The target is a STAS/SEC14 domain-containing protein from Maribacter.

Target sequence: MIKLRDTPYYNRAIHEINYSFGDFYLFDTFVVGEIHEDILFSWNEHGKQLFEVLFDLYDNNGKDIVYISNRVNDYSVIPTDWKKFHKFGFMLKAYGIISYTQTGLFNAMLERMFVNTKLRWFNSLEDAIQWVGKLSNSNVLTPLEYKSTIFHSE

Starting binder sequence: MMTIDELIRLIKRKGKKYGVQDEVDAFLKEVVKLYEEEGDDDELFLKLLKLLFTIDELSELDDGKDDADISRFLEKLADDDDFDFDDFDDDD

Predicted starting complex, target first:
Amino acid sequence: MIKLRDTPYYNRAIHEINYSFGDFYLFDTFVVGEIHEDILFSWNEHGKQLFEVLFDLYDNNGKDIVYISNRVNDYSVIPTDWKKFHKFGFMLKAYGIISYTQTGLFNAMLERMFVNTKLRWFNSLEDAIQWVGKLSNSNVLTPLEYKSTIFHSE
Amino acid sequence: MMTIDELIRLIKRKGKKYGVQDEVDAFLKEVVKLYEEEGDDDELFLKLLKLLFTIDELSELDDGKDDADISRFLEKLADDDDFDFDDFDDDD
Repeated sequence: MIKLRDTPYYNRAIHEINYSFGDFYLFDTFVVGEIHEDILFSWNEHGKQLFEVLFDLYDNNGKDIVYISNRVNDYSVIPTDWKKFHKFGFMLKAYGIISYTQTGLFNAMLERMFVNTKLRWFNSLEDAIQWVGKLSNSNVLTPLEYKSTIFHSE
Repeated sequence: MMTIDELIRLIKRKGKKYGVQDEVDAFLKEVVKLYEEEGDDDELFLKLLKLLFTIDELSELDDGKDDADISRFLEKLADDDDFDFDDFDDDD
């Protein structure tokens, strides 16, 4: 398992948001979120705060944005809170979950029951980011720019 | 036909057997609360069936101990669920 901060991708993040409950790395077409150890992640205490900021920073209610949950720490999610997220209206193009433990995978599988957005599971950050690149190319009129942006030092 | 209460008892028993009782208990509390507020027993029953299936799927991974086993399991889940996500991985 690898934290985003320990990868070359860290230097390409446009914004970094650090909360008491997690670290979030904002890119042109995706966000990587890493919740801290032992957090019970809920919409009212954590998610709303984050997604209000994302709503202000990303166009089109986030419909072109992929969210990647990099679950390097043990934490819990209230799966039914996804209904509150969906009512909020940040649309997300897709939701990627990177799980490194059996319990983490079970929790991610529970969340699927309430997620209306396209969802995919991974066991590595690299595979998740490659997946974002493929999604962005299918939706961009000038696809060559995305091939450069994700992996360049600039 | 199994009642909602009978299904919940089965789910709790399986959750305990496979070491996810705390996660199951938390999920049951939230899901029952949600659908009691909505008055939708049919959707509650469906979610409980999906939970039972999810526990059974996880039990198939219990003997897997390394990242390769987890990776194969994740690919299987992706293949079962979405045609768009499989386009890249099925080109083999």

None of these binders has been made or assayed: all structures and binding effects are computed predictions.

In the L77V variant, the predicted interaction with the target is weakened. Leu77, in the binder's fourth helix, rests against the target's Met109 and Trp121, whereas valine only grazes Trp121. The shorter side chain probably cannot reach far enough to fill this hydrophobic site.

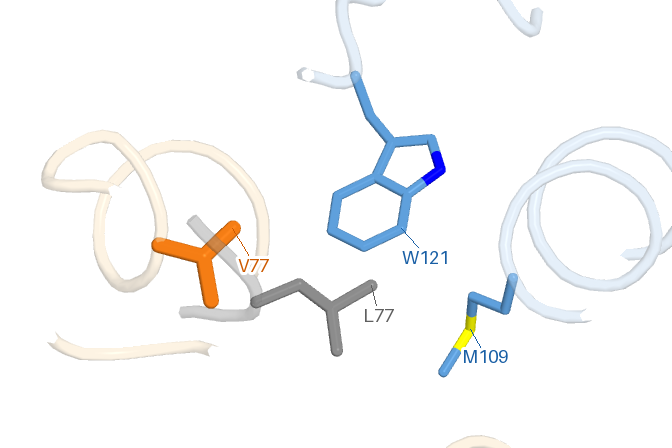
L77V beside target Met109 and Trp121, with the old side chain gray, the new one orange and target residues blue. Dashes in these pictures mark polar contacts in a single prediction; the text counts only contacts that most of the models share.

Applied to the parent sequence, still the starting design, D81V strongly disfavors predicted binding. Asp81, in a binder loop, forms a salt bridge with the target's Arg112. Valine has no charge and makes no lasting contact, so losing the ion pair is the likely cost.

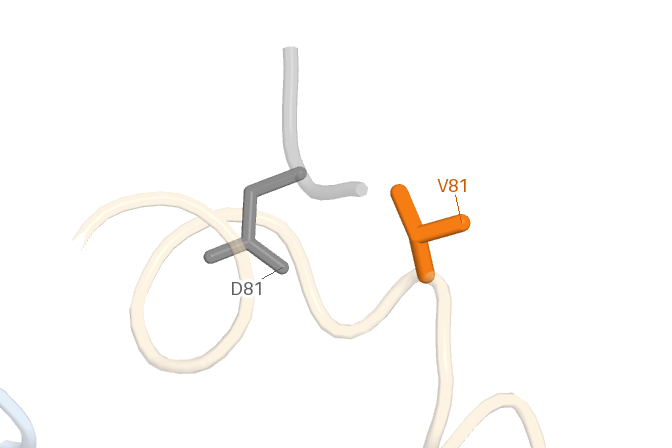
D81V, with the old binder overlaid on the new pose and no target residue near enough to draw.

Introduced into the parent sequence, E30Q produces a predicted gain in binding. Glutamate and glutamine at this second-helix position both lie against Ile78 in a target loop, so the contacts do not explain the gain. A neutral amide may be easier than a charge to place beside a hydrophobic residue. This candidate becomes the parent sequence.

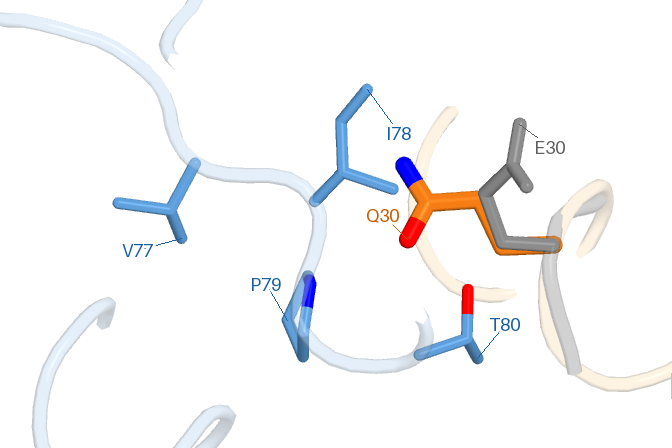
E30Q near target Val77, Ile78, Pro79 and Thr80.

Predicted affinity after T54L stands far below that of the parent sequence. Thr54, in the third helix, meets the target's Phe106 and Met109. Leucine keeps Met109 but exchanges Phe106 for Met113, while the binder's Leu74 and Leu77 lose contact with target Arg112, including a backbone hydrogen bond from Leu74. The extra bulk may disturb how the helices sit.

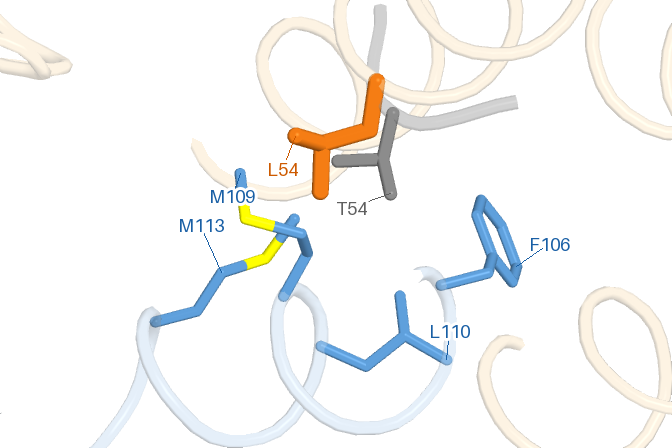
T54L among target Phe106, Met109, Leu110 and Met113.

Carrying L58F, the binder is essentially unchanged in predicted binding. In the third helix, phenylalanine keeps leucine's contacts with target Gln102 and Phe106 and adds Met109, and binder Lys47 gains a hydrogen bond to the Met113 backbone. However, binder Thr54 loses Phe106 and Leu74 loses Arg112. These changes plausibly cancel, and the mutation is not kept.

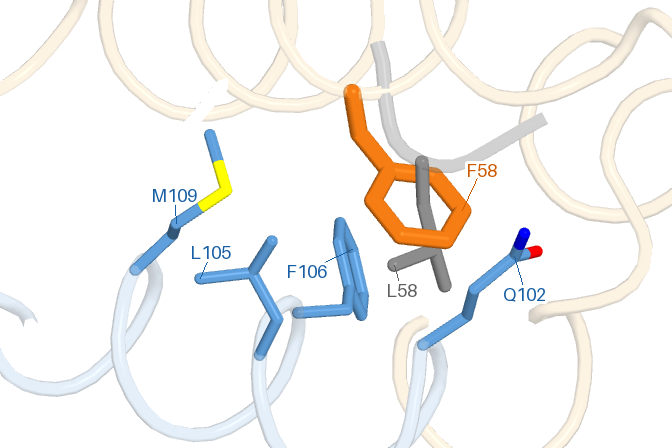
L58F among target Gln102, Leu105, Phe106 and Met109.

The modelled effect of D22I is to reduce target engagement. Neither aspartate nor isoleucine at this second-helix position touches the target consistently, although binder Leu77 loses its contact with target Arg112. The cause is unclear and presumably indirect.

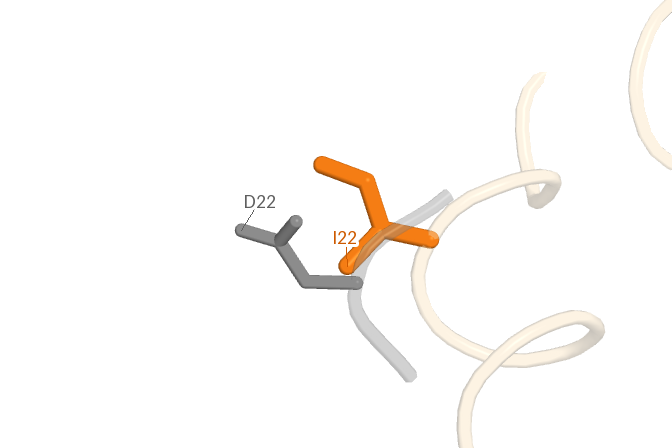
D22I, with no target residue near enough to draw.

In the S71Q variant, the predicted interaction is strengthened. Ser71, in the fourth helix, has no stable partner on the target. Glutamine extends to a target strand, lying along Arg120 and hydrogen-bonding to the Trp121 backbone, while binder Leu77 gains target Met113. A long side chain with an amide tip seems well suited to an exposed strand backbone. The parent sequence now carries E30Q/S71Q.

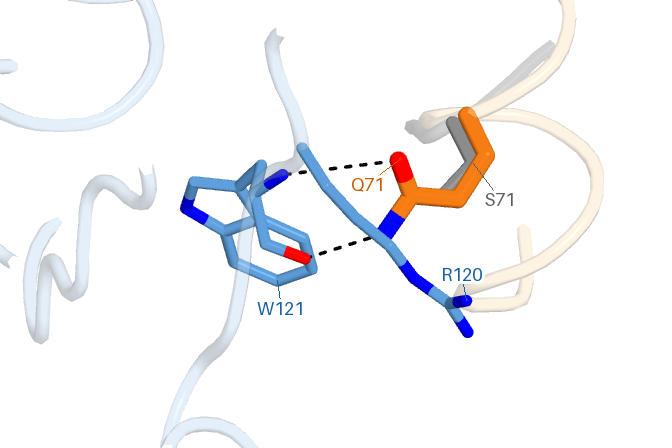
S71Q beside target Arg120 and Trp121.

Applied to this parent sequence, K47Y is predicted to be roughly binding-neutral. Lysine and tyrosine in the third helix both cover the target's Met113 and Phe114, and binder Gln71 shifts its packing from Arg120 to Trp121. Lysine's hydrocarbon stem apparently serves as well as a ring, and Lys47 stays.

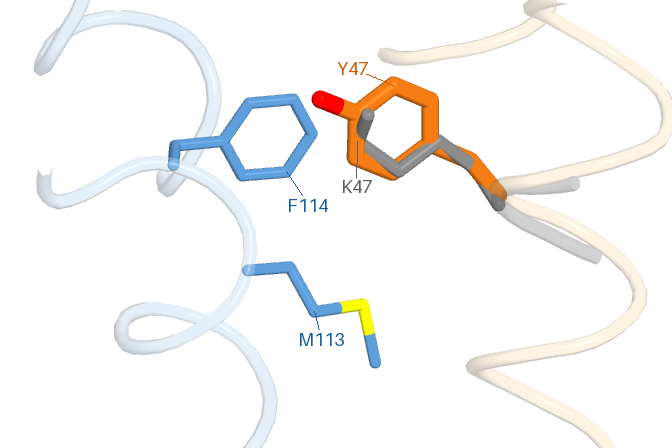
K47Y beside target Met113 and Phe114.

Introduced into the parent sequence, T54S produces a predicted loss in binding. Without threonine's methyl group, the residue keeps target Met109 but loses Phe106. Binder Tyr18 picks up Gln102 and Phe106, but binder Phe27, Leu58 and Leu61 lose Met113, Gln102 and Leu105, respectively. Since leucine also gives up Phe106, the site appears to suit threonine's size and shape.

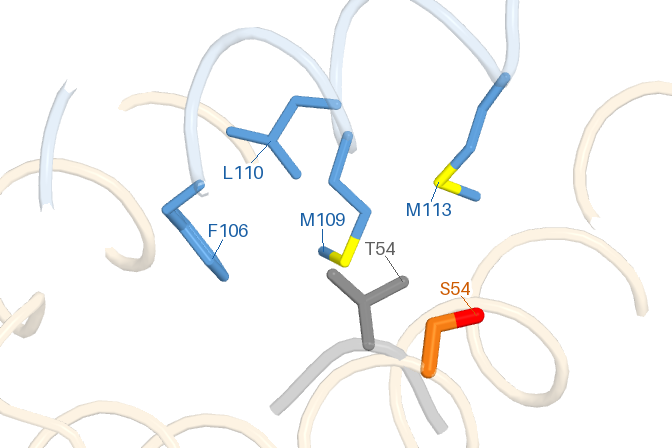
T54S among target Phe106, Met109, Leu110 and Met113.

Predicted affinity after I55V falls far below that of the parent sequence. Ile55, in the third helix, contacts the target's Phe106. With valine, the complex cannot be modelled reliably, so the new contacts are unknown. Even this small truncation may undermine packing around the aromatic ring.

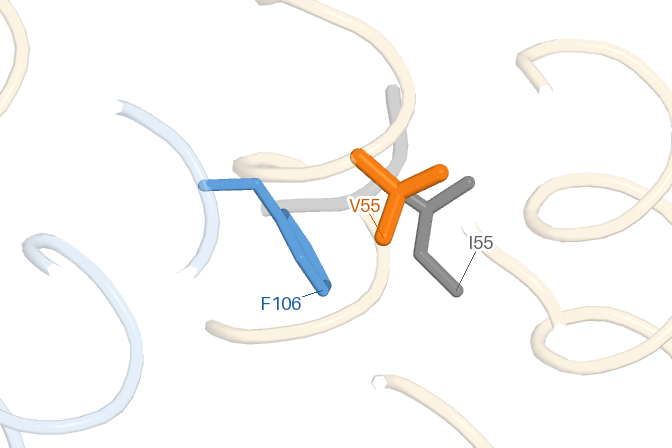
I55V beside target Phe106.

Carrying L77Y, the binder is greatly impaired in predicted binding. In the current parent sequence, Leu77 touches target Met109, Arg112 and Met113; tyrosine retains only Met109. Binder Phe73 and Leu74 gain target Leu105, but Leu61 loses it, Asp67 loses Trp121 and Gln71 loses Arg120. The large ring probably fits poorly and displaces the fourth helix.

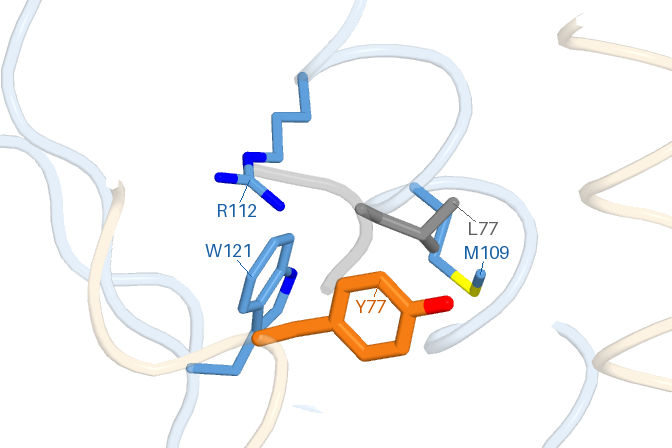
L77Y near target Met109, Arg112 and Trp121, with the old binder overlaid on the new pose.

With L77M, modelled target engagement is reduced. Methionine keeps only Met113 of leucine's target partners, and binder Gln71 again trades packing against Arg120 for Trp121. Together with valine and tyrosine, this suggests that hydrophobicity alone is insufficient here and that leucine's length and branching matter.

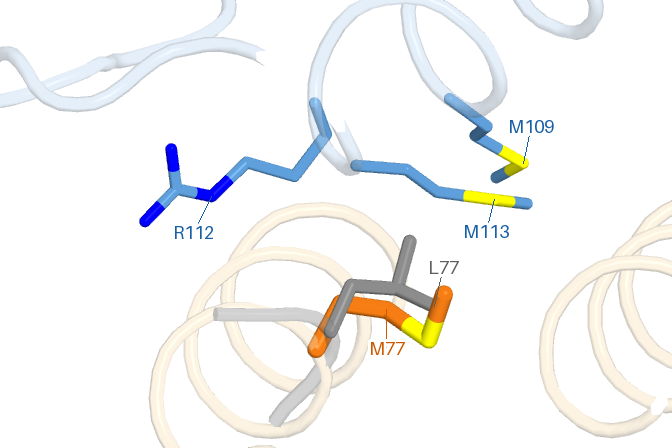
L77M among target Met109, Arg112 and Met113.

In the Q30L variant, the predicted interaction is sharply weakened. Gln30 lies against the target's Ile78, but leucine yields no trustworthy binding arrangement, leaving no contacts to interpret. Since both glutamate and glutamine support a complex, this position may need a polar tip despite its hydrophobic neighbor.

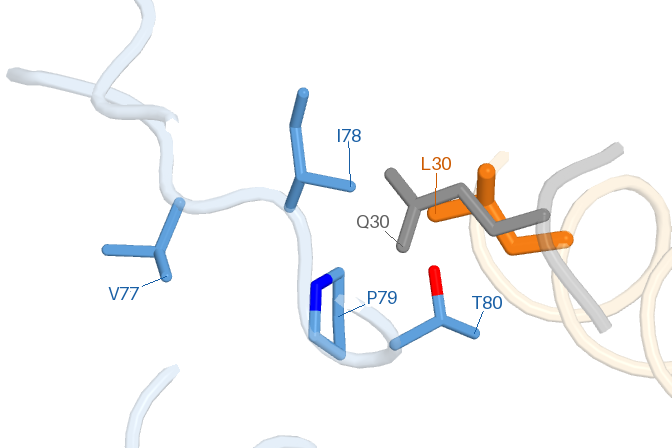
Q30L near target Val77, Ile78, Pro79 and Thr80.

Applied to the parent sequence, F27I heavily disfavors predicted binding. From the second helix, Phe27 nestles among the target's Pro79, Leu110, Met113 and Phe114. With isoleucine, the binder's placement becomes uncertain. A smaller, branched side chain probably cannot fill the space occupied by the flat ring.

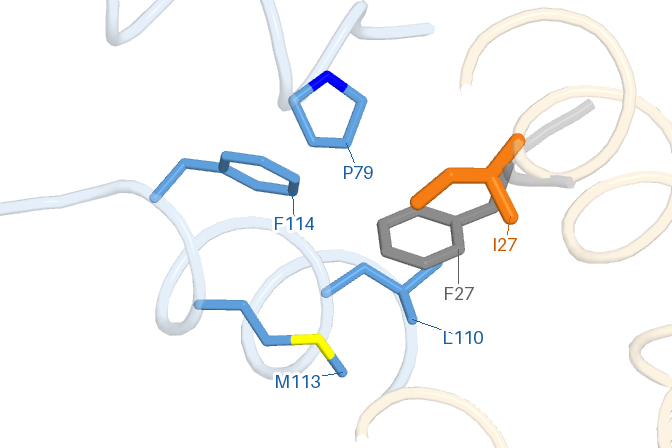
F27I among target Pro79, Leu110, Met113 and Phe114, with the variant overlaid on the earlier design's pose.

Introduced into the parent sequence, L61I produces little net change in predicted binding. Leu61, in the third helix, touches target Gln102 and Leu105, while isoleucine touches only Leu105. The retained hydrophobic contact may be the one that matters. The mutation is not carried forward.

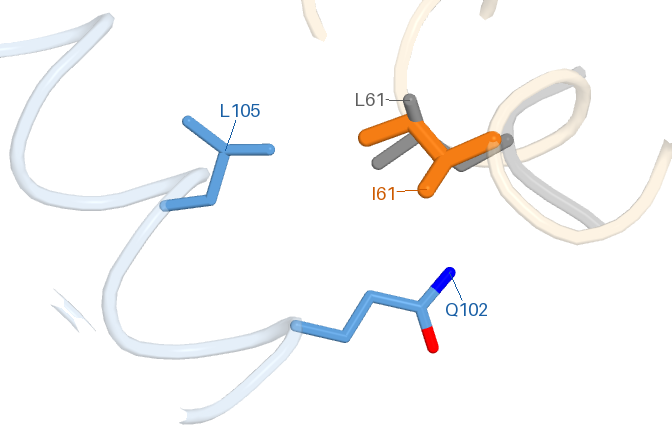
L61I beside target Gln102 and Leu105.

Predicted affinity after A78G stands about level with that of the parent sequence. Both residues, in the fourth helix, only brush the target's Arg112, so the methyl group seems to contribute little. Alanine is retained.

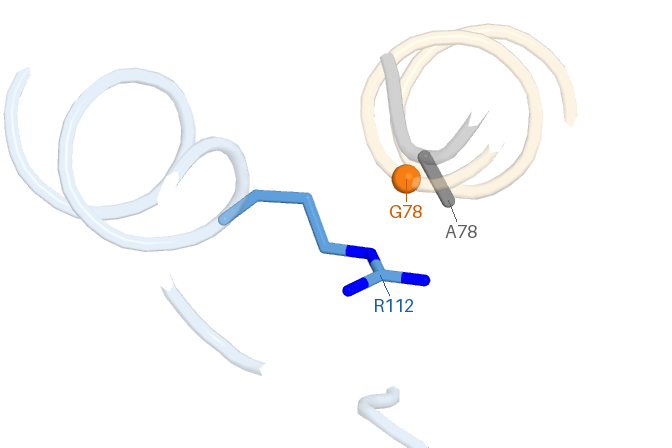
A78G beside target Arg112.

Carrying L74V, the binder is severely impaired in predicted binding. Leu74, in the fourth helix, sits among target Met109, Arg112, Leu119 and Trp121, spanning a helix and a strand. Valine contacts Trp121 and Phe122 instead, and binder Leu77 loses target Met113. Leucine's reach is probably needed to bridge the two elements.

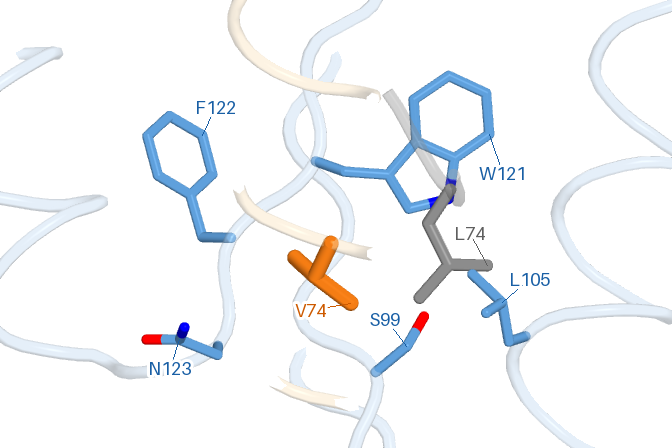
L74V near target Leu105, Trp121, Phe122 and Asn123, with the old binder overlaid on the new pose.

With F27M, modelled target engagement is drastically reduced. The contacts of Phe27 with target Pro79, Leu110, Met113 and Phe114 give way to a complex too uncertain to interpret. Flexible methionine does not replace the ring any more than isoleucine does, which points to a need for a broad aromatic side chain.

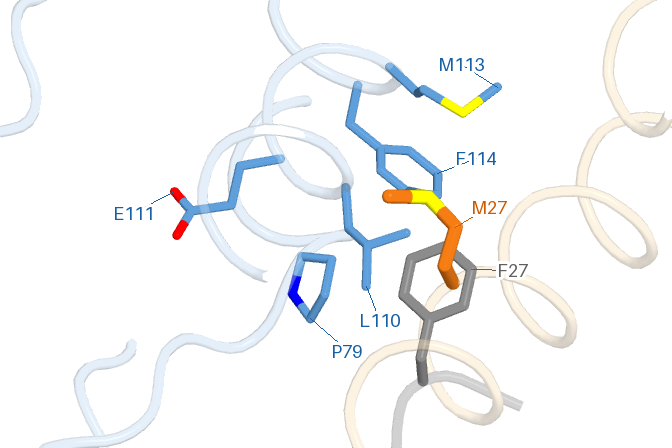
F27M among target Pro79, Leu110, Met113 and Phe114.

The best design overall carries E30Q/S71Q. It is predicted to bind far better than the starting design, with a confidently modelled interface.

Final binder sequence: MMTIDELIRLIKRKGKKYGVQDEVDAFLKQVVKLYEEEGDDDELFLKLLKLLFTIDELSELDDGKDDADIQRFLEKLADDDDFDFDDFDDDD

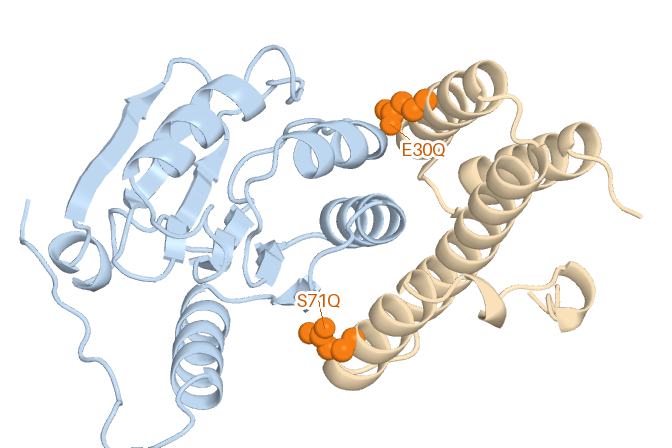
The final complex, with the target pale blue, the binder pale orange and the side chains changed by E30Q/S71Q as orange spheres.

The predictions favor a binder that closely fits the hydrophobic face of the target helix bearing Phe106, Met109, Leu110, Met113 and Phe114. On the binder, that means an aromatic Phe27 against the Met113 and Phe114 end, Thr54 and Ile55 against Phe106, and leucines at 74 and 77 around Met109 and Arg112. Around this core they favor neutral polar side chains: Gln30 beside target Ile78, and Gln71 reaching the backbone of target Trp121. The binder's Asp22 and Asp81 are also worth keeping, although neither makes a steady contact in the final model.

Binder positions 47, 58, 61 and 78 tolerate the substitutions tried, without predicted benefit. The changes to avoid are shortening the core side chains, adding bulk at 54 or 77, substituting methionine at 27 or 77, and placing aliphatic residues at the polar positions 22, 30 and 81.